The binding site on this HhH-GPD family base excision repair protein from Actinomycetes posed a mixed chemical problem: aliphatic side chains and exposed backbone lay among positively charged arginine and lysine residues. A nanobody had to cover the nonpolar surface while accommodating the polar groups around it. All structures and binding effects described here were computed, not measured.

Target sequence: MLLALLRAGISGLTTQEEVHCRDNTYFIDIALPALKIAIEFDGRVKYGNTVEEVHDSVEAQQRRQRRLEVEGWLVIRIRWSDLRHMDEVVAQIRAAIRSRLGR

Starting nanobody: QVQLQESGGGLVQAGGSLRLSCAASERTFSSYVLGWYRQAPGKEREFVATILISGKLNYADSVKGRFTISRDNAKNTVYLQMNSLKPEDTAVYYCAAIRLRNLLLVYYWGQGTQVTVSS

Numbering runs sequentially along each chain and follows no antibody scheme. Each candidate was made from, and compared with, the best design so far, called the parent.

## Candidate 1

Leu103→Tyr changed a CDR3 residue that rested against target Arg94. The variant was predicted to lose much of its affinity. No reliable pose emerged, so contacts could not explain the loss.

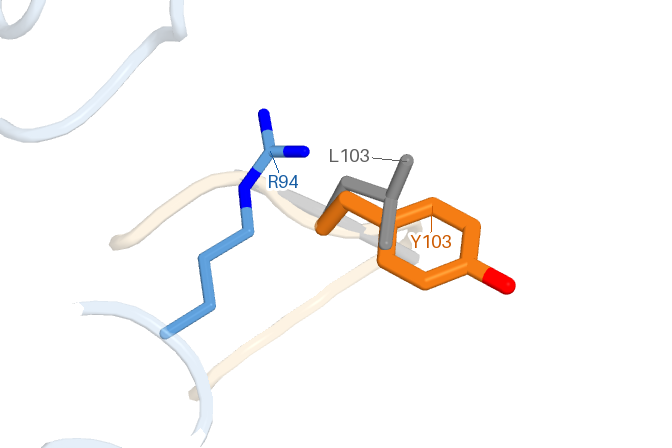
Leu103→Tyr beside target Arg94, with the old side chain gray, the new one orange and the target's residues blue. Dashes in these pictures mark polar contacts in a single prediction; some don't hold up in repeat predictions, and the text doesn't count them.

## Candidate 2

Asn58→Gln + Leu100→Ser altered the CDR2 contact with target Lys36 and the CDR3 contact with target Arg98, respectively. The pair was expected to make a far looser binder. The complex could not be modelled with confidence, and either change could have been responsible.

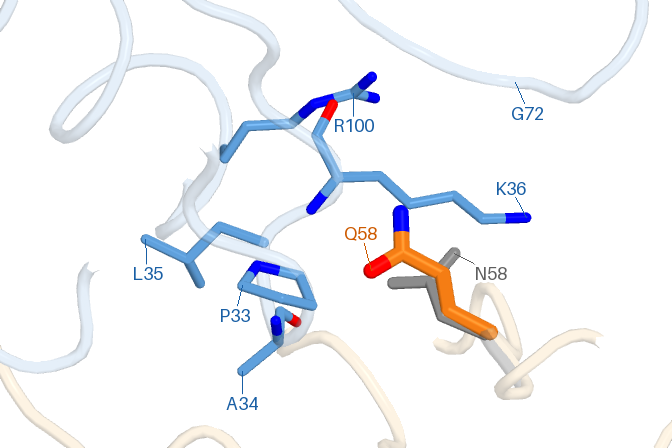
Asn58→Gln overlaid on the parent's pose, near target Pro33, Ala34 and Lys36.

## Candidate 3

Ile98→Tyr replaced a CDR3 residue that only grazed target Ala34 and Leu101. The computed verdict was severe impairment. No dependable pose was found; perhaps the ring needed more room than this position offered.

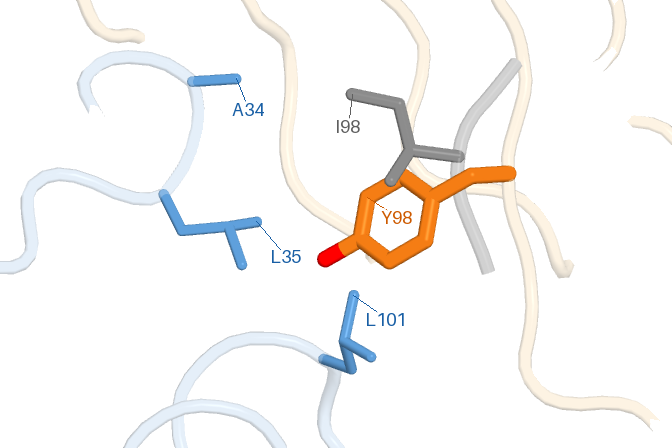
Ile98→Tyr overlaid on the parent's pose, near target Ala34, Leu35 and Leu101.

## Candidate 4

Ile53→Leu + Leu103→Tyr changed the CDR2 residue lying against target Leu101 and the CDR3 residue against target Arg94. The variant was predicted to bind about as strongly as the parent, which was kept.

Tyr103 retained the packing and added a backbone hydrogen bond to target Arg94. However, Leu53 only brushed target Leu101 and Arg103, and binder Val33 lost target Leu35. The contacts did not explain why Tyr103 was tolerated here but not alone.

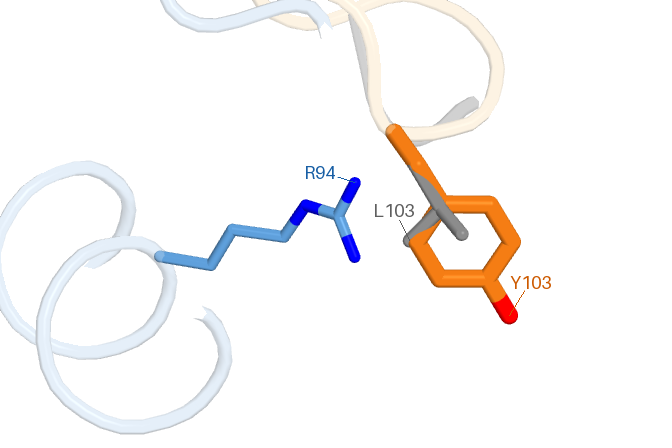
Leu103→Tyr beside target Arg94.

## Candidate 5

Leu52→Tyr enlarged a CDR2 residue that scarcely reached target Ala34, Leu35 and Arg100. The modelled variant associated far less readily than the parent. Without a trustworthy pose, the cause remained unclear.

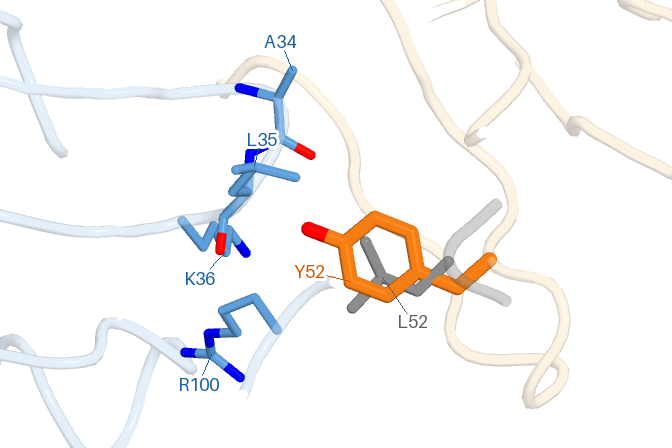
Leu52→Tyr overlaid on the parent's pose, near target Ala34, Leu35, Lys36 and Arg100.

## Candidate 6

Leu104→Arg put a charge at the CDR3 position resting on target Gly9. The variant was predicted to gain affinity and became the parent. Arg104 made the same contact, leaving the gain unexplained. Possibly its aliphatic stem preserved the packing while its charged tip suited the solvent.

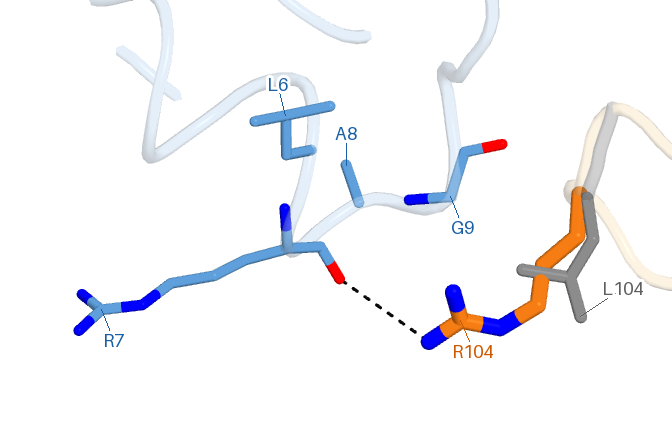
Leu104→Arg beside target Leu6, Arg7, Ala8 and Gly9.

## Candidate 7

Leu52→Phe replaced the leucine that skimmed target Ala34, Leu35 and Arg100. It was expected to make a tighter binder and was carried forward with Arg104.

Phe52 packed against target Leu35 and Arg100. Framework Tyr37 also met target Ala34, and binder Asn58 gained a hydrogen bond to the backbone of target Pro33. The ring probably filled space that leucine left open. Tyrosine's hydroxyl may have been hard to accommodate there, although it was tested in a different parent.

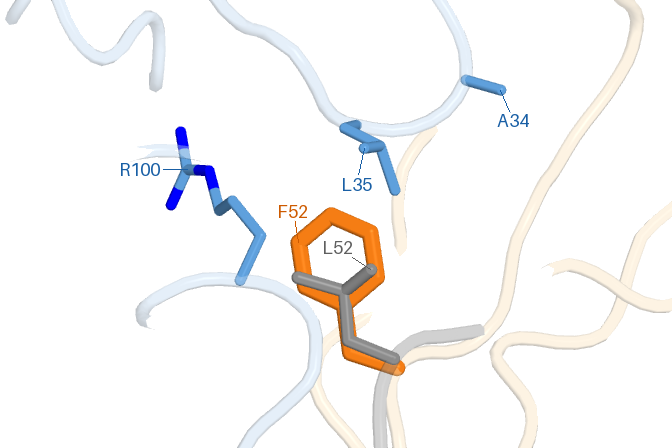
Leu52→Phe beside target Ala34, Leu35 and Arg100.

## Candidate 8

Asn58→Val removed an amide that hydrogen-bonded to the backbone of target Pro33 and Ala34 and lay against target Lys36. The prediction was a large impairment, with no settled pose. Valine's side chain cannot form hydrogen bonds, which plausibly accounted for the loss.

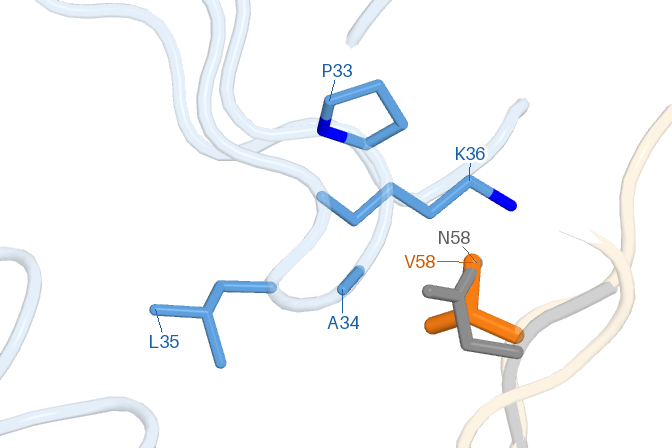
Asn58→Val overlaid on the parent's pose, near target Pro33, Ala34, Leu35 and Lys36.

## Candidate 9

Arg104→Gly removed the side chain covering target Gly9. The variant was computed to bind far less strongly than the parent.

Gly104 made only glancing contact with target Ala8, Gly9 and Arg94. Binder Leu103 lost its packing and backbone hydrogen bond with target Arg94, which bonded instead to the backbone of binder Arg101. Glycine's flexibility may have let CDR3 rearrange.

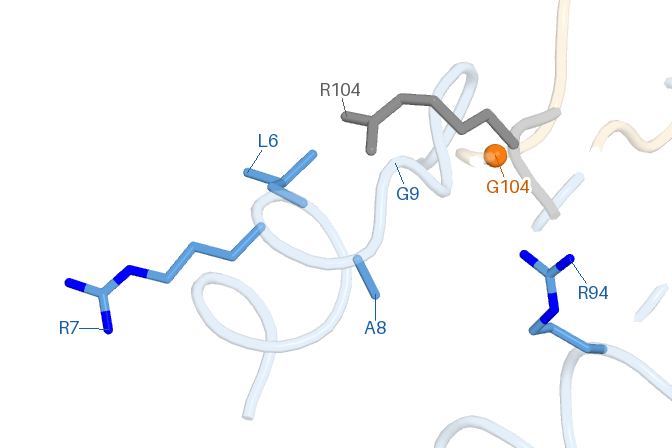
Arg104→Gly with target Ala8, Gly9 and Arg94.

## Candidate 10

Val33→Ile + Leu103→Phe changed a CDR1 residue touching target Leu35 and Leu101, and the leucine that packed and hydrogen-bonded with target Arg94. The modelled variant associated much less readily.

Ile33 kept only target Leu101, Phe103 kept the backbone bond but not the packing, and binder Leu105 lost target Leu35. This candidate alone could not separate the two changes.

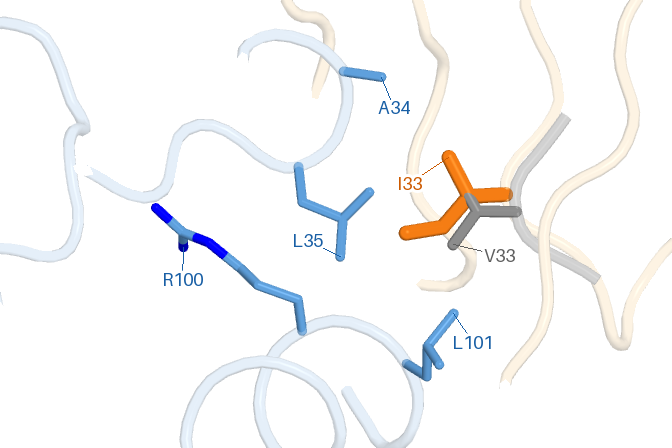
Val33→Ile among target Ala34, Leu35, Arg100 and Leu101.

## Candidate 11

Val33→Ile alone enlarged the residue contacting target Leu35 and Leu101. The variant was predicted to keep roughly the parent's affinity and was not carried forward.

Ile33 lay against target Arg100 and Leu101, while binder Ile98 picked up target Leu35. This tolerance suggested that Phe103, alone or in combination, caused the preceding loss.

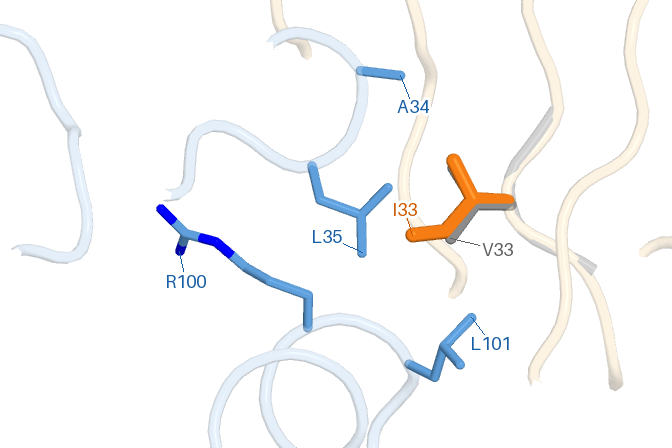
Val33→Ile with target Ala34, Leu35, Arg100 and Leu101.

## Candidate 12

Ile98→Val trimmed the residue lightly touching target Ala34 and Leu101. It was expected to make a much looser binder, and no convincing pose appeared. Since both larger and smaller replacements fared badly, isoleucine may have supported the shape of CDR3.

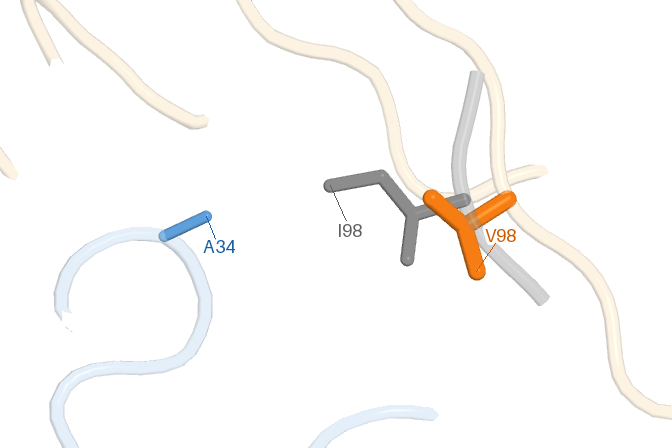
Ile98→Val overlaid on the parent's pose, near target Ala34.

## Candidate 13

Leu100→Phe placed a ring where leucine met target Arg98. The computed verdict was impairment. Phe100 spread across target Arg94, Ile97, Arg98 and Leu101, while binder Val33 lost target Leu35. Broader contact was therefore not enough; the rigid ring may have fitted this helix awkwardly.

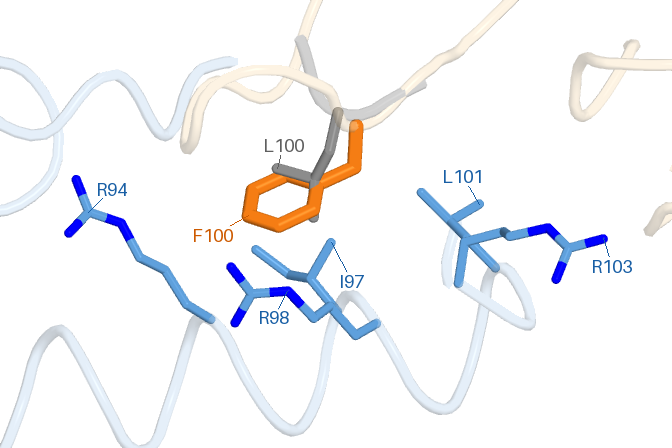
Leu100→Phe beside target Arg94, Ile97, Arg98 and Leu101.

## Candidate 14

Leu105→Phe enlarged a CDR3 residue nestled against target Leu32, Leu35 and Ile97, with its backbone hydrogen-bonded to target Gly9 and Ser11. A large loss of affinity was predicted, and the pose was uncertain. The ring probably crowded a hydrophobic patch that suited leucine.

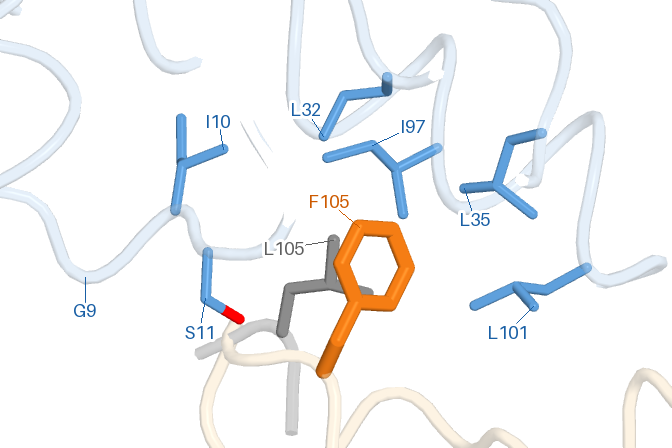
Leu105→Phe with target Gly9, Ser11, Leu32, Leu35 and Ile97.

## Candidate 15

Phe52→Ser removed the ring lying against target Leu35 and Arg100. It was expected to loosen binding greatly, and the nanobody could not be placed reliably. A small polar side chain presumably could not replace the nonpolar packing.

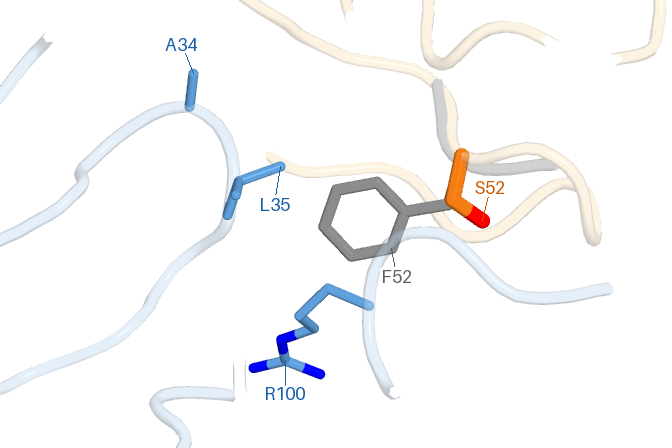
Phe52→Ser overlaid on the parent's pose, near target Ala34, Leu35 and Arg100.

## Candidate 16

Leu105→Lys + Tyr107→Glu introduced charges into CDR3. Leu105 bridged the target's Gly9–Ser11 loop and its Leu32, Leu35 and Ile97 patch. Tyr107 covered target Ser11 and Gly12 and hydrogen-bonded to that serine's backbone.

The prediction was severe impairment, without a credible pose. Burying lysine or losing the tyrosine contacts could each have been costly, but neither change was tested alone.

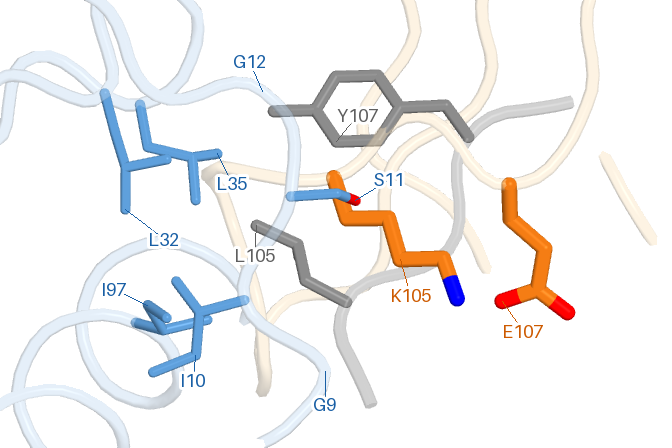
Leu105→Lys + Tyr107→Glu overlaid on the parent's pose, near target Gly9, Ser11, Gly12, Leu32, Leu35 and Ile97.

## Candidate 17

Ile53→Arg + Leu100→Met replaced an isoleucine that by now only brushed target Leu101, Gly102 and Arg103, and the leucine against target Arg98. The variant was predicted to bind more strongly, and both changes were kept.

Arg53 remained peripheral. Met100 reached target Arg94, Ile97, Arg98 and Leu101, while binder Val33 lost target Leu35. Phe100 had shown the same pattern, so contacts alone did not explain the gain. Flexible methionine may have fitted better, or Arg53 may have contributed.

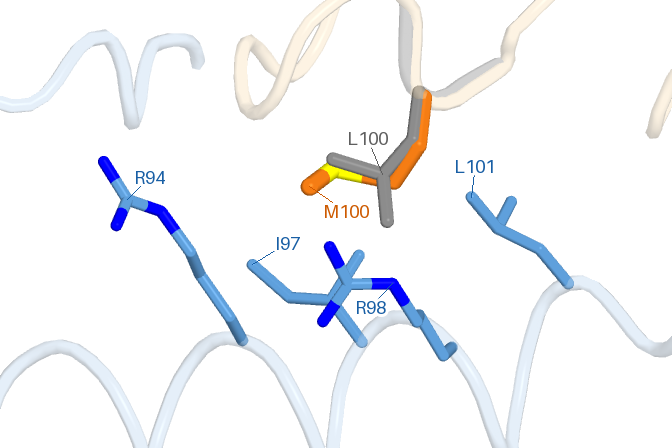
Leu100→Met beside target Arg94, Ile97, Arg98 and Leu101.

## The resulting design

Candidate 17 was the best overall. It carried Leu52→Phe + Ile53→Arg + Leu100→Met + Leu104→Arg and was predicted to bind far better than the starting nanobody, with a confidently modelled interface.

Final sequence: QVQLQESGGGLVQAGGSLRLSCAASERTFSSYVLGWYRQAPGKEREFVATIFRSGKLNYADSVKGRFTISRDNAKNTVYLQMNSLKPEDTAVYYCAAIRMRNLRLVYYWGQGTQVTVSS

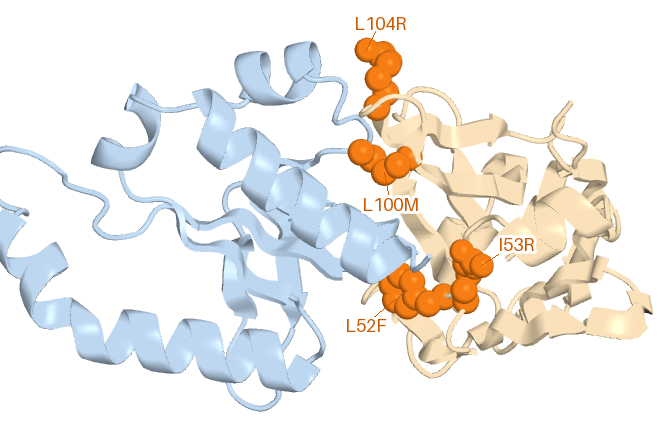
The final complex, with the target pale blue, the binder pale orange and side chains that differ from the start as orange spheres.

The predictions favored closely fitted nonpolar side chains at the center: leucine at binder position 105 against target Leu32, Leu35 and Ile97, and phenylalanine at 52 against target Leu35 and Arg100. They also favored isoleucine at binder position 98, leucine at 103, arginine at 104, and methionine at 100 when paired with arginine at 53. Position 33 accepted valine or isoleucine.

The favored design also gripped the target's backbone through hydrogen bonds from binder Thr50, Asn58, Asp61, Leu105 and Tyr107. Framework Tyr37 and Phe47 covered target Ala34, and binder Lys64 formed a salt bridge with target Glu71, though the framework was never varied.

The predictions argued against aromatic rings at binder positions 98, 100, 103 and 105, tyrosine or serine at 52, valine at 58 or 98, glycine at 104, and the charged pair tried at 105 and 107.